Interviewer: What surface does the binder cover on this target, the toxin of a phage/plasmid maintenance toxin/antidote system from Enterobacterales?

The target sequence is: MIFLTANDIAEFNAEIIPNGRPDNSKIEAVASRVLNAHHYDNVDDVYQLAAIYLIAISRGHIFLDGNKRTAFQSMALFLGINGVDLCASNQLEELTVEAAQGKIGVEQITEQLRELTE

The starting nanobody is: QVQLQESGGGLVQAGGSLRLSCAASGRTVILLYMGWYRQAPGKEREFVATINYQGNTKYADSVKGRFTISRDNAKNTVYLQMNSLKPEDTAVYYCAAAMYPLRSAATRPESYAYWGQGTQVTVSS

Backbone model:
């Protein structure tokens, strides 16, 4: 399984918000959080790991702007590099907003991602 | 921010083979999809082949069984092995790439954000 680096996540935000000043320690913490879920908590489900990226980036106040869009694109990149193609949709936009607002958690996001890709 | 550079085009006799390469450079980004399109004079650009990051492929019917797309993710490079070439394969071949999930079918050029300058392939009879 291939994981995102802190640089991968930061590059997405830079594409959206030129000259953004990310909090590097928060970005590194996000990358480590997903790795630790896999290595120490035995999370092997690619959809659950993708949901952790979405939550951590969208709620973490890592960037001055573009947190939701960066969170979505990082989640979608992670799924894509591990063989799961997402297509843009209204359902994915709604999922991202609800996740960023704290309205849904990892388990609900995981289930919805699976349904949107199957 | 991403530059694509094709190479490997040229003149070849019908029945021959060519191998195209396309290297991506610029910012350090992961490209989810890399593919090849071609355009003959007076015709619209057409899909040839695409490959995602995991190595899953799709081909146009006209090249299926003759062309093989592959990629080296460490080098951000995509290749097109073209065998059993026909005069109808004569075209400028363009490399294309996307870093985001595709917005429409992988066979549509509008799904790709980055394009190379093209390399000429000429197949003589």
């Amino acid at each position: 399984m291939i994981f995102l680096t802190a640089n991968d996540i930061a590059e997405f935000n830079a594409e959206i918000i030129p000259n953004g000043r990310p909090d590097n320690s928060k970005i590194e913490a996000v990358a480590s959080r997903v790795l630790n879920a896999h290595h120490y908590d035995n999370v092997d489900d690619v959809y659950q790991l993708a949901a952790i990226y979405l939550i951590a980036i969208s709620r973490g106040h890592i960037f001055l702007d573009g947190n939701k869009r960066t969170a979505f694109q990082s989640m979608a990149l992670f799924l894509g590099i591990n063989g799961v193609d997402l297509c843009a949709s209204n359902q994915l936009e709604e999922l991202t907003v609800e996740a960023a607002q704290g309205k849904i958690g990892v388990e609900q996001i995981t289930e919805q991602l699976r349904e949107l890709t199957e | 921010q991403v530059q694509l550079q094709e190479s490997g085009g040229g003149l070849v006799q019908a029945g021959g083979s060519l191998r195209l390469s396309c290297a991506a450079s610029g910012r350090t980004v992961i490209l989810l999809y890399m593919g090849w399109y071609r355009q003959a004079p007076g015709k619209e650009r057409e899909f040839v082949a695409t490959i995602n990051y995991q190595g899953n492929t799709k081909y146009a019917d006209s090249v299926k069984g003759r062309f093989t797309i592959s990629r080296d993710n460490a080098k951000n490079t995509v290749y097109l092995q073209m065998n059993s070439l026909k005069p109808e394969d004569t075209a400028v071949y363009y490399c294309a790439a996307a870093m985001y999930p595709l917005r429409s079918a992988a066979t549509r050029p509008e799904s790709y954000a980055y394009w190379g300058q093209g390399t000429q392939v000429t197949v003589s009879s």

Designer: It covers a largely helical face, where acidic side chains lie beside hydrophobic ones, and an adjoining loop. Every structure and every effect on binding described here is computed, not measured. Residues are numbered sequentially along each chain, without an antibody scheme, and each variant is compared with the parent sequence, the best design so far.

Interviewer: What happens on changing the binder's Met99 to Arg, in CDR3?

Designer: That is expected to help, and it enters the parent sequence. Methionine rests against the target's Phe12 and Glu15. Arginine keeps the Phe12 contact and forms a salt bridge with Glu15, a charge pairing that plausibly explains the gain in this setting.

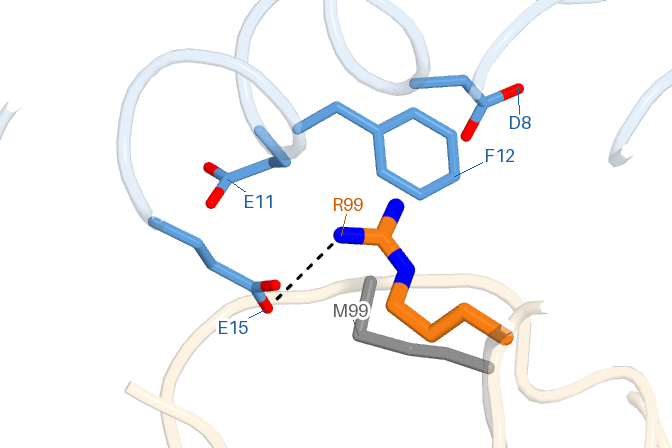
Met99 to Arg, with the old side chain gray, the new one orange, and target residues Asp8, Glu11, Phe12 and Glu15 blue. Dashes in these pictures mark polar contacts in a single prediction; a bond that most other predictions lack is treated as absent in the text.

Interviewer: And Arg103 to Lys, further along that loop?

Designer: No real change is expected, so arginine stays. Neither side chain holds a lasting contact with the target here, and the positive charge is preserved.

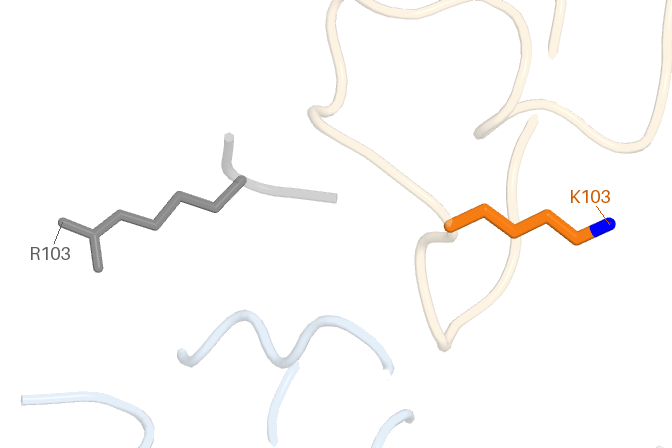
Arg103 to Lys, with the old binder laid onto the new pose and no target residue near enough to draw.

Interviewer: How about Pro101 to Asn, also in CDR3?

Designer: This replacement is expected to hurt and is dropped. Proline only grazes the target's Ala76 and Leu86, whereas asparagine settles against Asp85. Those contacts alone don't explain the loss.

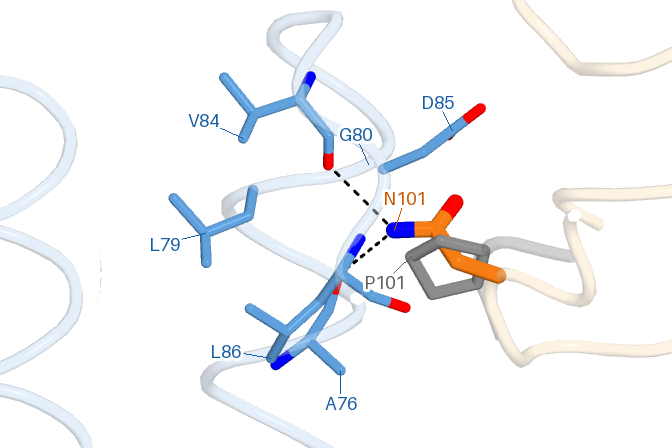
Pro101 to Asn, near target residues including Ala76, Asp85 and Leu86.

Interviewer: What about Gln54 to Tyr in CDR2, together with Arg99 to Thr?

Designer: The pair is expected to hurt badly, and neither is kept. In the parent sequence, Gln54 hydrogen-bonds to the backbone of the target's Ile81, while Arg99 meets Phe12 and Glu15. The variant cannot be placed reliably on the target, and the blame cannot be divided between the replacements.

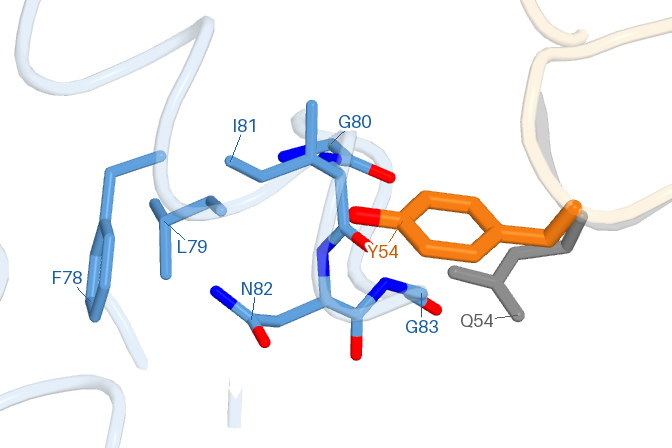
Gln54 to Tyr, with the variant laid onto the earlier pose beside target residues Phe78 through Gly83.

Interviewer: In CDR1, what does Leu32 to Tyr do?

Designer: It is expected to hurt, so leucine remains. Leucine lies against the target's Gly80 and Ile81, while the variant's binding position is uncertain. A bulky aromatic ring may be hard to fit so close to that helix.

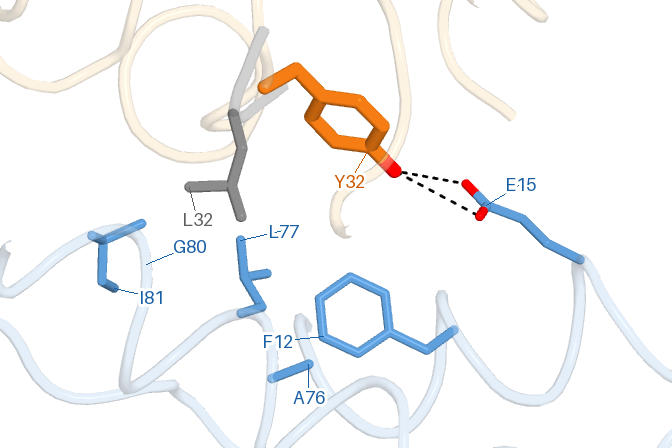
Leu32 to Tyr, with target residues including Leu77, Gly80 and Ile81.

Interviewer: Suppose CDR3 takes both Leu102 to Tyr and Ser104 to Asp?

Designer: Together they are expected to help, and both are carried forward. Neither original residue engages the target consistently. Now Tyr102 lies against the target's Phe72, Leu86, Cys87 and Ala88, and Asp104 touches Cys87. The binder's Arg103 also gains a hydrogen bond between its backbone and that of target Leu86, and the backbone of binder Ile30 gains one to target Asp8. The ring seems to cover an unused hydrophobic patch, though this variant cannot apportion the credit.

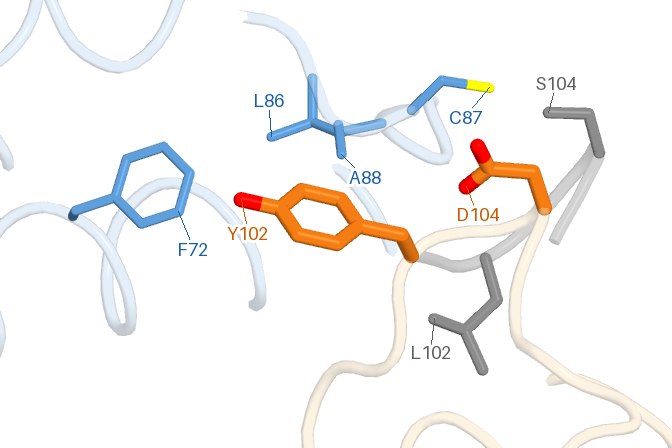
Leu102 to Tyr and Ser104 to Asp, with target residues Phe72, Leu86, Cys87 and Ala88.

Interviewer: What comes of Leu32 to Asn?

Designer: Asparagine is expected to help and joins the parent sequence. It touches the same target residues as leucine, Gly80 and Ile81, so the contacts offer no clear reason. Given the tyrosine result, a compact polar side chain may suit this spot.

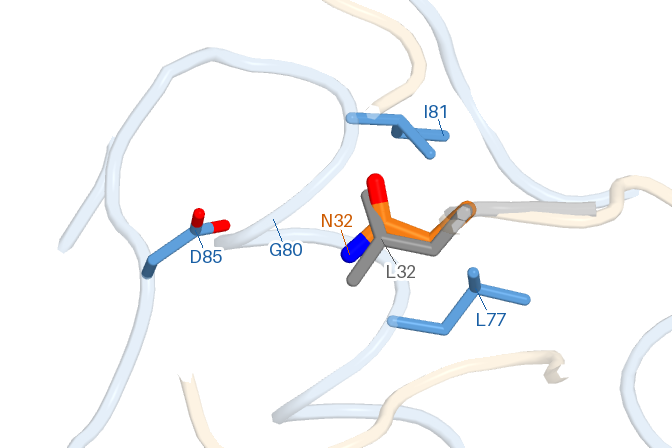
Leu32 to Asn, with target residues Leu77, Gly80, Ile81 and Asp85.

Interviewer: And Gln54 to Gly?

Designer: That one is expected to hurt a great deal, so glutamine stays. Glutamine hydrogen-bonds to the target's Ile81 backbone and leans on Gly83, while glycine maintains neither contact. Removing the side chain may both leave a gap and loosen CDR2.

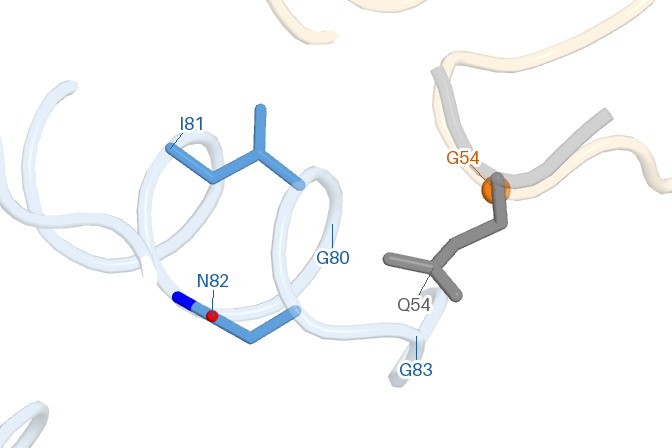
Gln54 to Gly, with target residues Gly80, Ile81, Asn82 and Gly83.

Interviewer: How does Pro101 to Ala fare?

Designer: It is expected to help, and the parent sequence adopts it. Neither residue has a persistent target contact at this stage, and the binder's Asn32 even loses touch with target Ile81, so contacts don't account for the gain. Since asparagine was unfavorable, perhaps the loop benefits from losing proline's constraint only when the substitute is small.

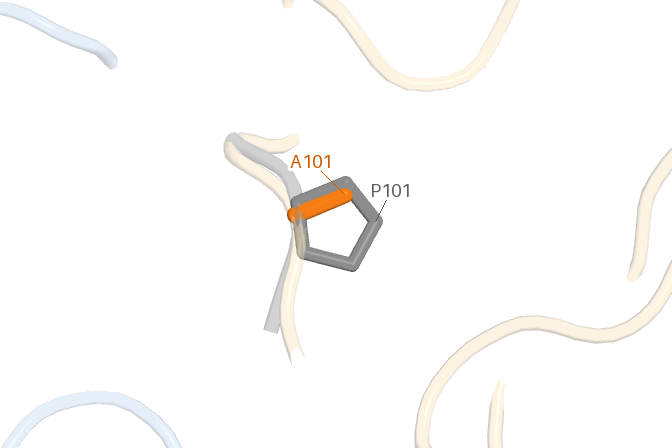
Pro101 to Ala, with no target residue close enough to show.

Interviewer: What about Tyr53 to Met in CDR2, combined with Asp104 to Tyr?

Designer: The combination is expected to hurt severely and is discarded. Tyr53 covers the target's Ile2 and Ile81, while Asp104 touches Cys87 and hydrogen-bonds to the Ala88 backbone. No dependable arrangement emerges for the variant. Losing either set of interactions could be responsible.

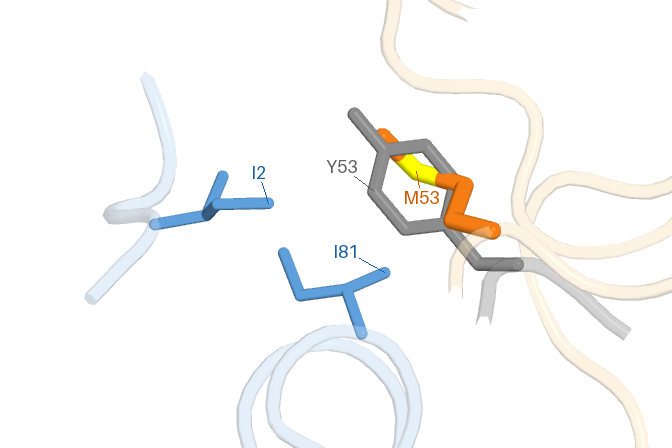
Tyr53 to Met, with target residues Ile2 and Ile81.

Interviewer: What does Gln54 to Val do?

Designer: The expected effect is neutral, leaving the parent sequence as it is. Valine gives up the contact and hydrogen bond with target Ile81 but still meets Gly83. Elsewhere, binder Asn32 picks up target Gly80, and binder Tyr100 picks up Phe72. The hydrogen bond therefore looks dispensable, and glycine's problem was more likely its lack of any side chain.

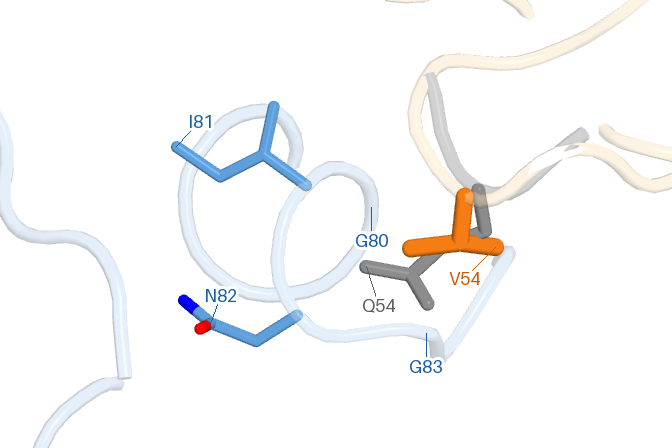
Gln54 to Val, with target residues Gly80 through Gly83.

Interviewer: And Tyr100 to Lys alongside Tyr102 to Phe?

Designer: These are expected to hurt, so both tyrosines remain. Tyr100 sits on the target's Phe12 and Ala76, whereas lysine reaches Phe12, Gln73 and Leu77. Phe102 retains all of Tyr102's partners. That casts suspicion on placing a charge against a largely hydrophobic surface, but the missing hydroxyl at 102 could also matter.

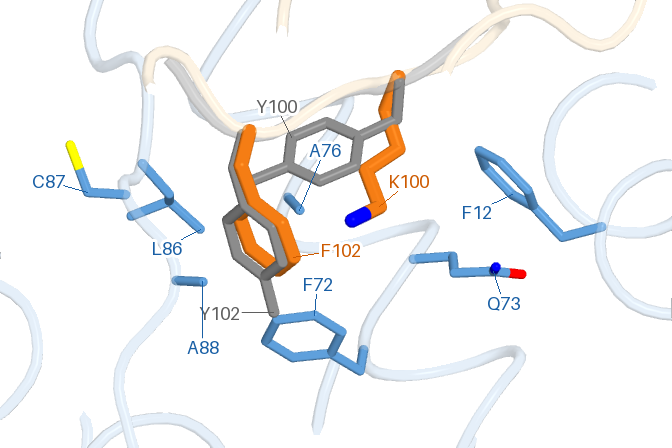
Tyr100 to Lys and Tyr102 to Phe, with target residues including Phe12, Phe72, Gln73, Ala76 and Leu86.

Interviewer: At the end of CDR3, what about Tyr114 to Lys?

Designer: Predicted binding is about the same, and tyrosine is retained. It hydrogen-bonds to the target's Glu15, which lysine only brushes despite its opposite charge. New contacts elsewhere, including a salt bridge from binder Arg99 to target Asp8, may compensate.

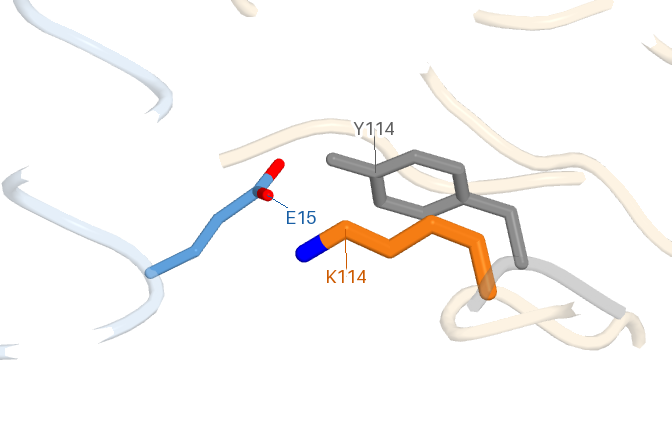
Tyr114 to Lys, with target residue Glu15.

Interviewer: What happens with Tyr102 to Leu on its own?

Designer: This reversal is expected to hurt and is not adopted. Leucine still reaches the target's Leu86, Cys87 and Ala88 but loses Phe72. Because binder Asp104 is unchanged, this isolates a contribution from Tyr102, probably through its ring meeting that of Phe72.

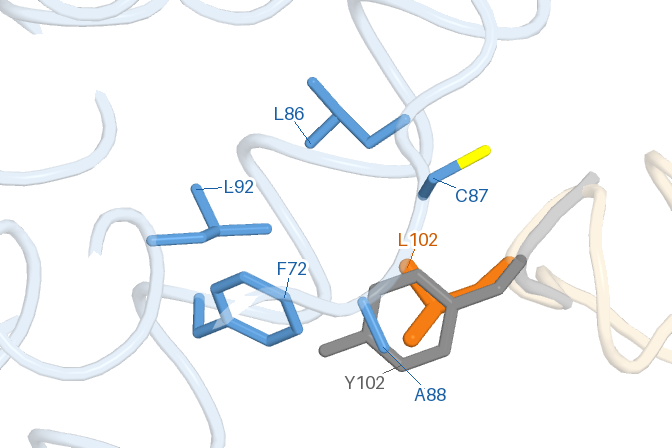
Tyr102 to Leu, with target residues Phe72, Leu86, Cys87, Ala88 and Leu92.

Interviewer: And Arg99 to Met?

Designer: Restoring methionine is expected to help, and it is kept. Arginine lies against the target's Glu11 and Phe12 and pairs with Glu15. Methionine forgoes that salt bridge and touches Asp8, Glu11 and Phe12, while binder Tyr114 gains a hydrogen bond to Glu11 and rests against Glu15. Arginine was favored earlier, so the preference here apparently depends on the replacements made in between.

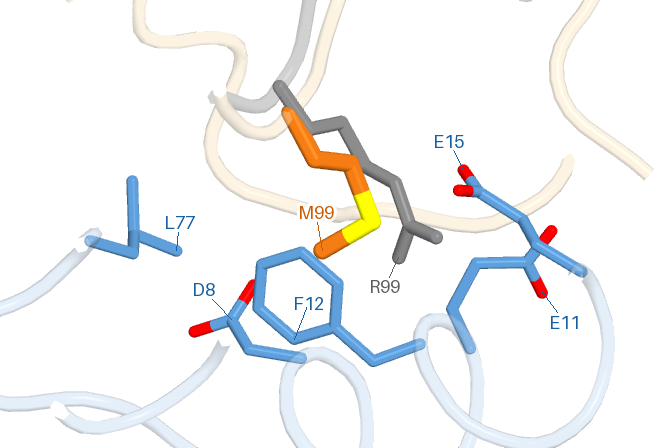
Arg99 to Met, with target residues Asp8, Glu11, Phe12, Glu15 and Leu77.

Interviewer: Which design comes out best overall?

Designer: The one carrying Leu32 to Asn, Pro101 to Ala, Leu102 to Tyr and Ser104 to Asp. Together these are expected to help greatly relative to the start, and the interface is modelled with confidence.

Its sequence is: QVQLQESGGGLVQAGGSLRLSCAASGRTVILNYMGWYRQAPGKEREFVATINYQGNTKYADSVKGRFTISRDNAKNTVYLQMNSLKPEDTAVYYCAAAMYAYRDAATRPESYAYWGQGTQVTVSS

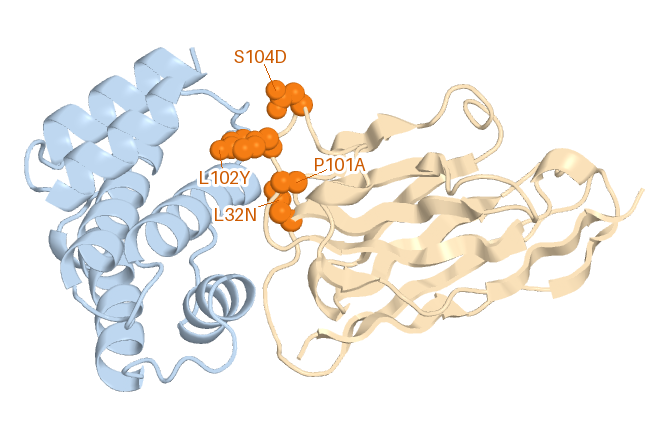
The whole final complex, with the target pale blue, the binder pale orange, and side chains that differ from the start as orange spheres.

Interviewer: So what does this target want from a binder?

Designer: The predictions favor tyrosine at binder position 102, spanning the target's Phe72 and Leu86 through Ala88, with binder Arg103 and Asp104 hydrogen-bonding to the backbone of that loop. They favor keeping the target's Phe12, Ala76, Leu77 and Ile81 covered by hydrophobic or aromatic side chains, here Ile30, Tyr53, Met99 and Tyr100. The target's Glu11 and Glu15 find charged or polar partners in binder Arg27 and Tyr114, while the choice between methionine and arginine at 99 depends on context.

Elsewhere on the binder, they favor asparagine at 32, alanine at 101, and glutamine or valine at 54. They argue against tyrosine at 32, glycine at 54, asparagine at 101 and leucine at 102. Tyr54 with Thr99, Met53 with Tyr104, and Lys100 with Phe102 are also disfavored, though those warnings apply only to the pairs.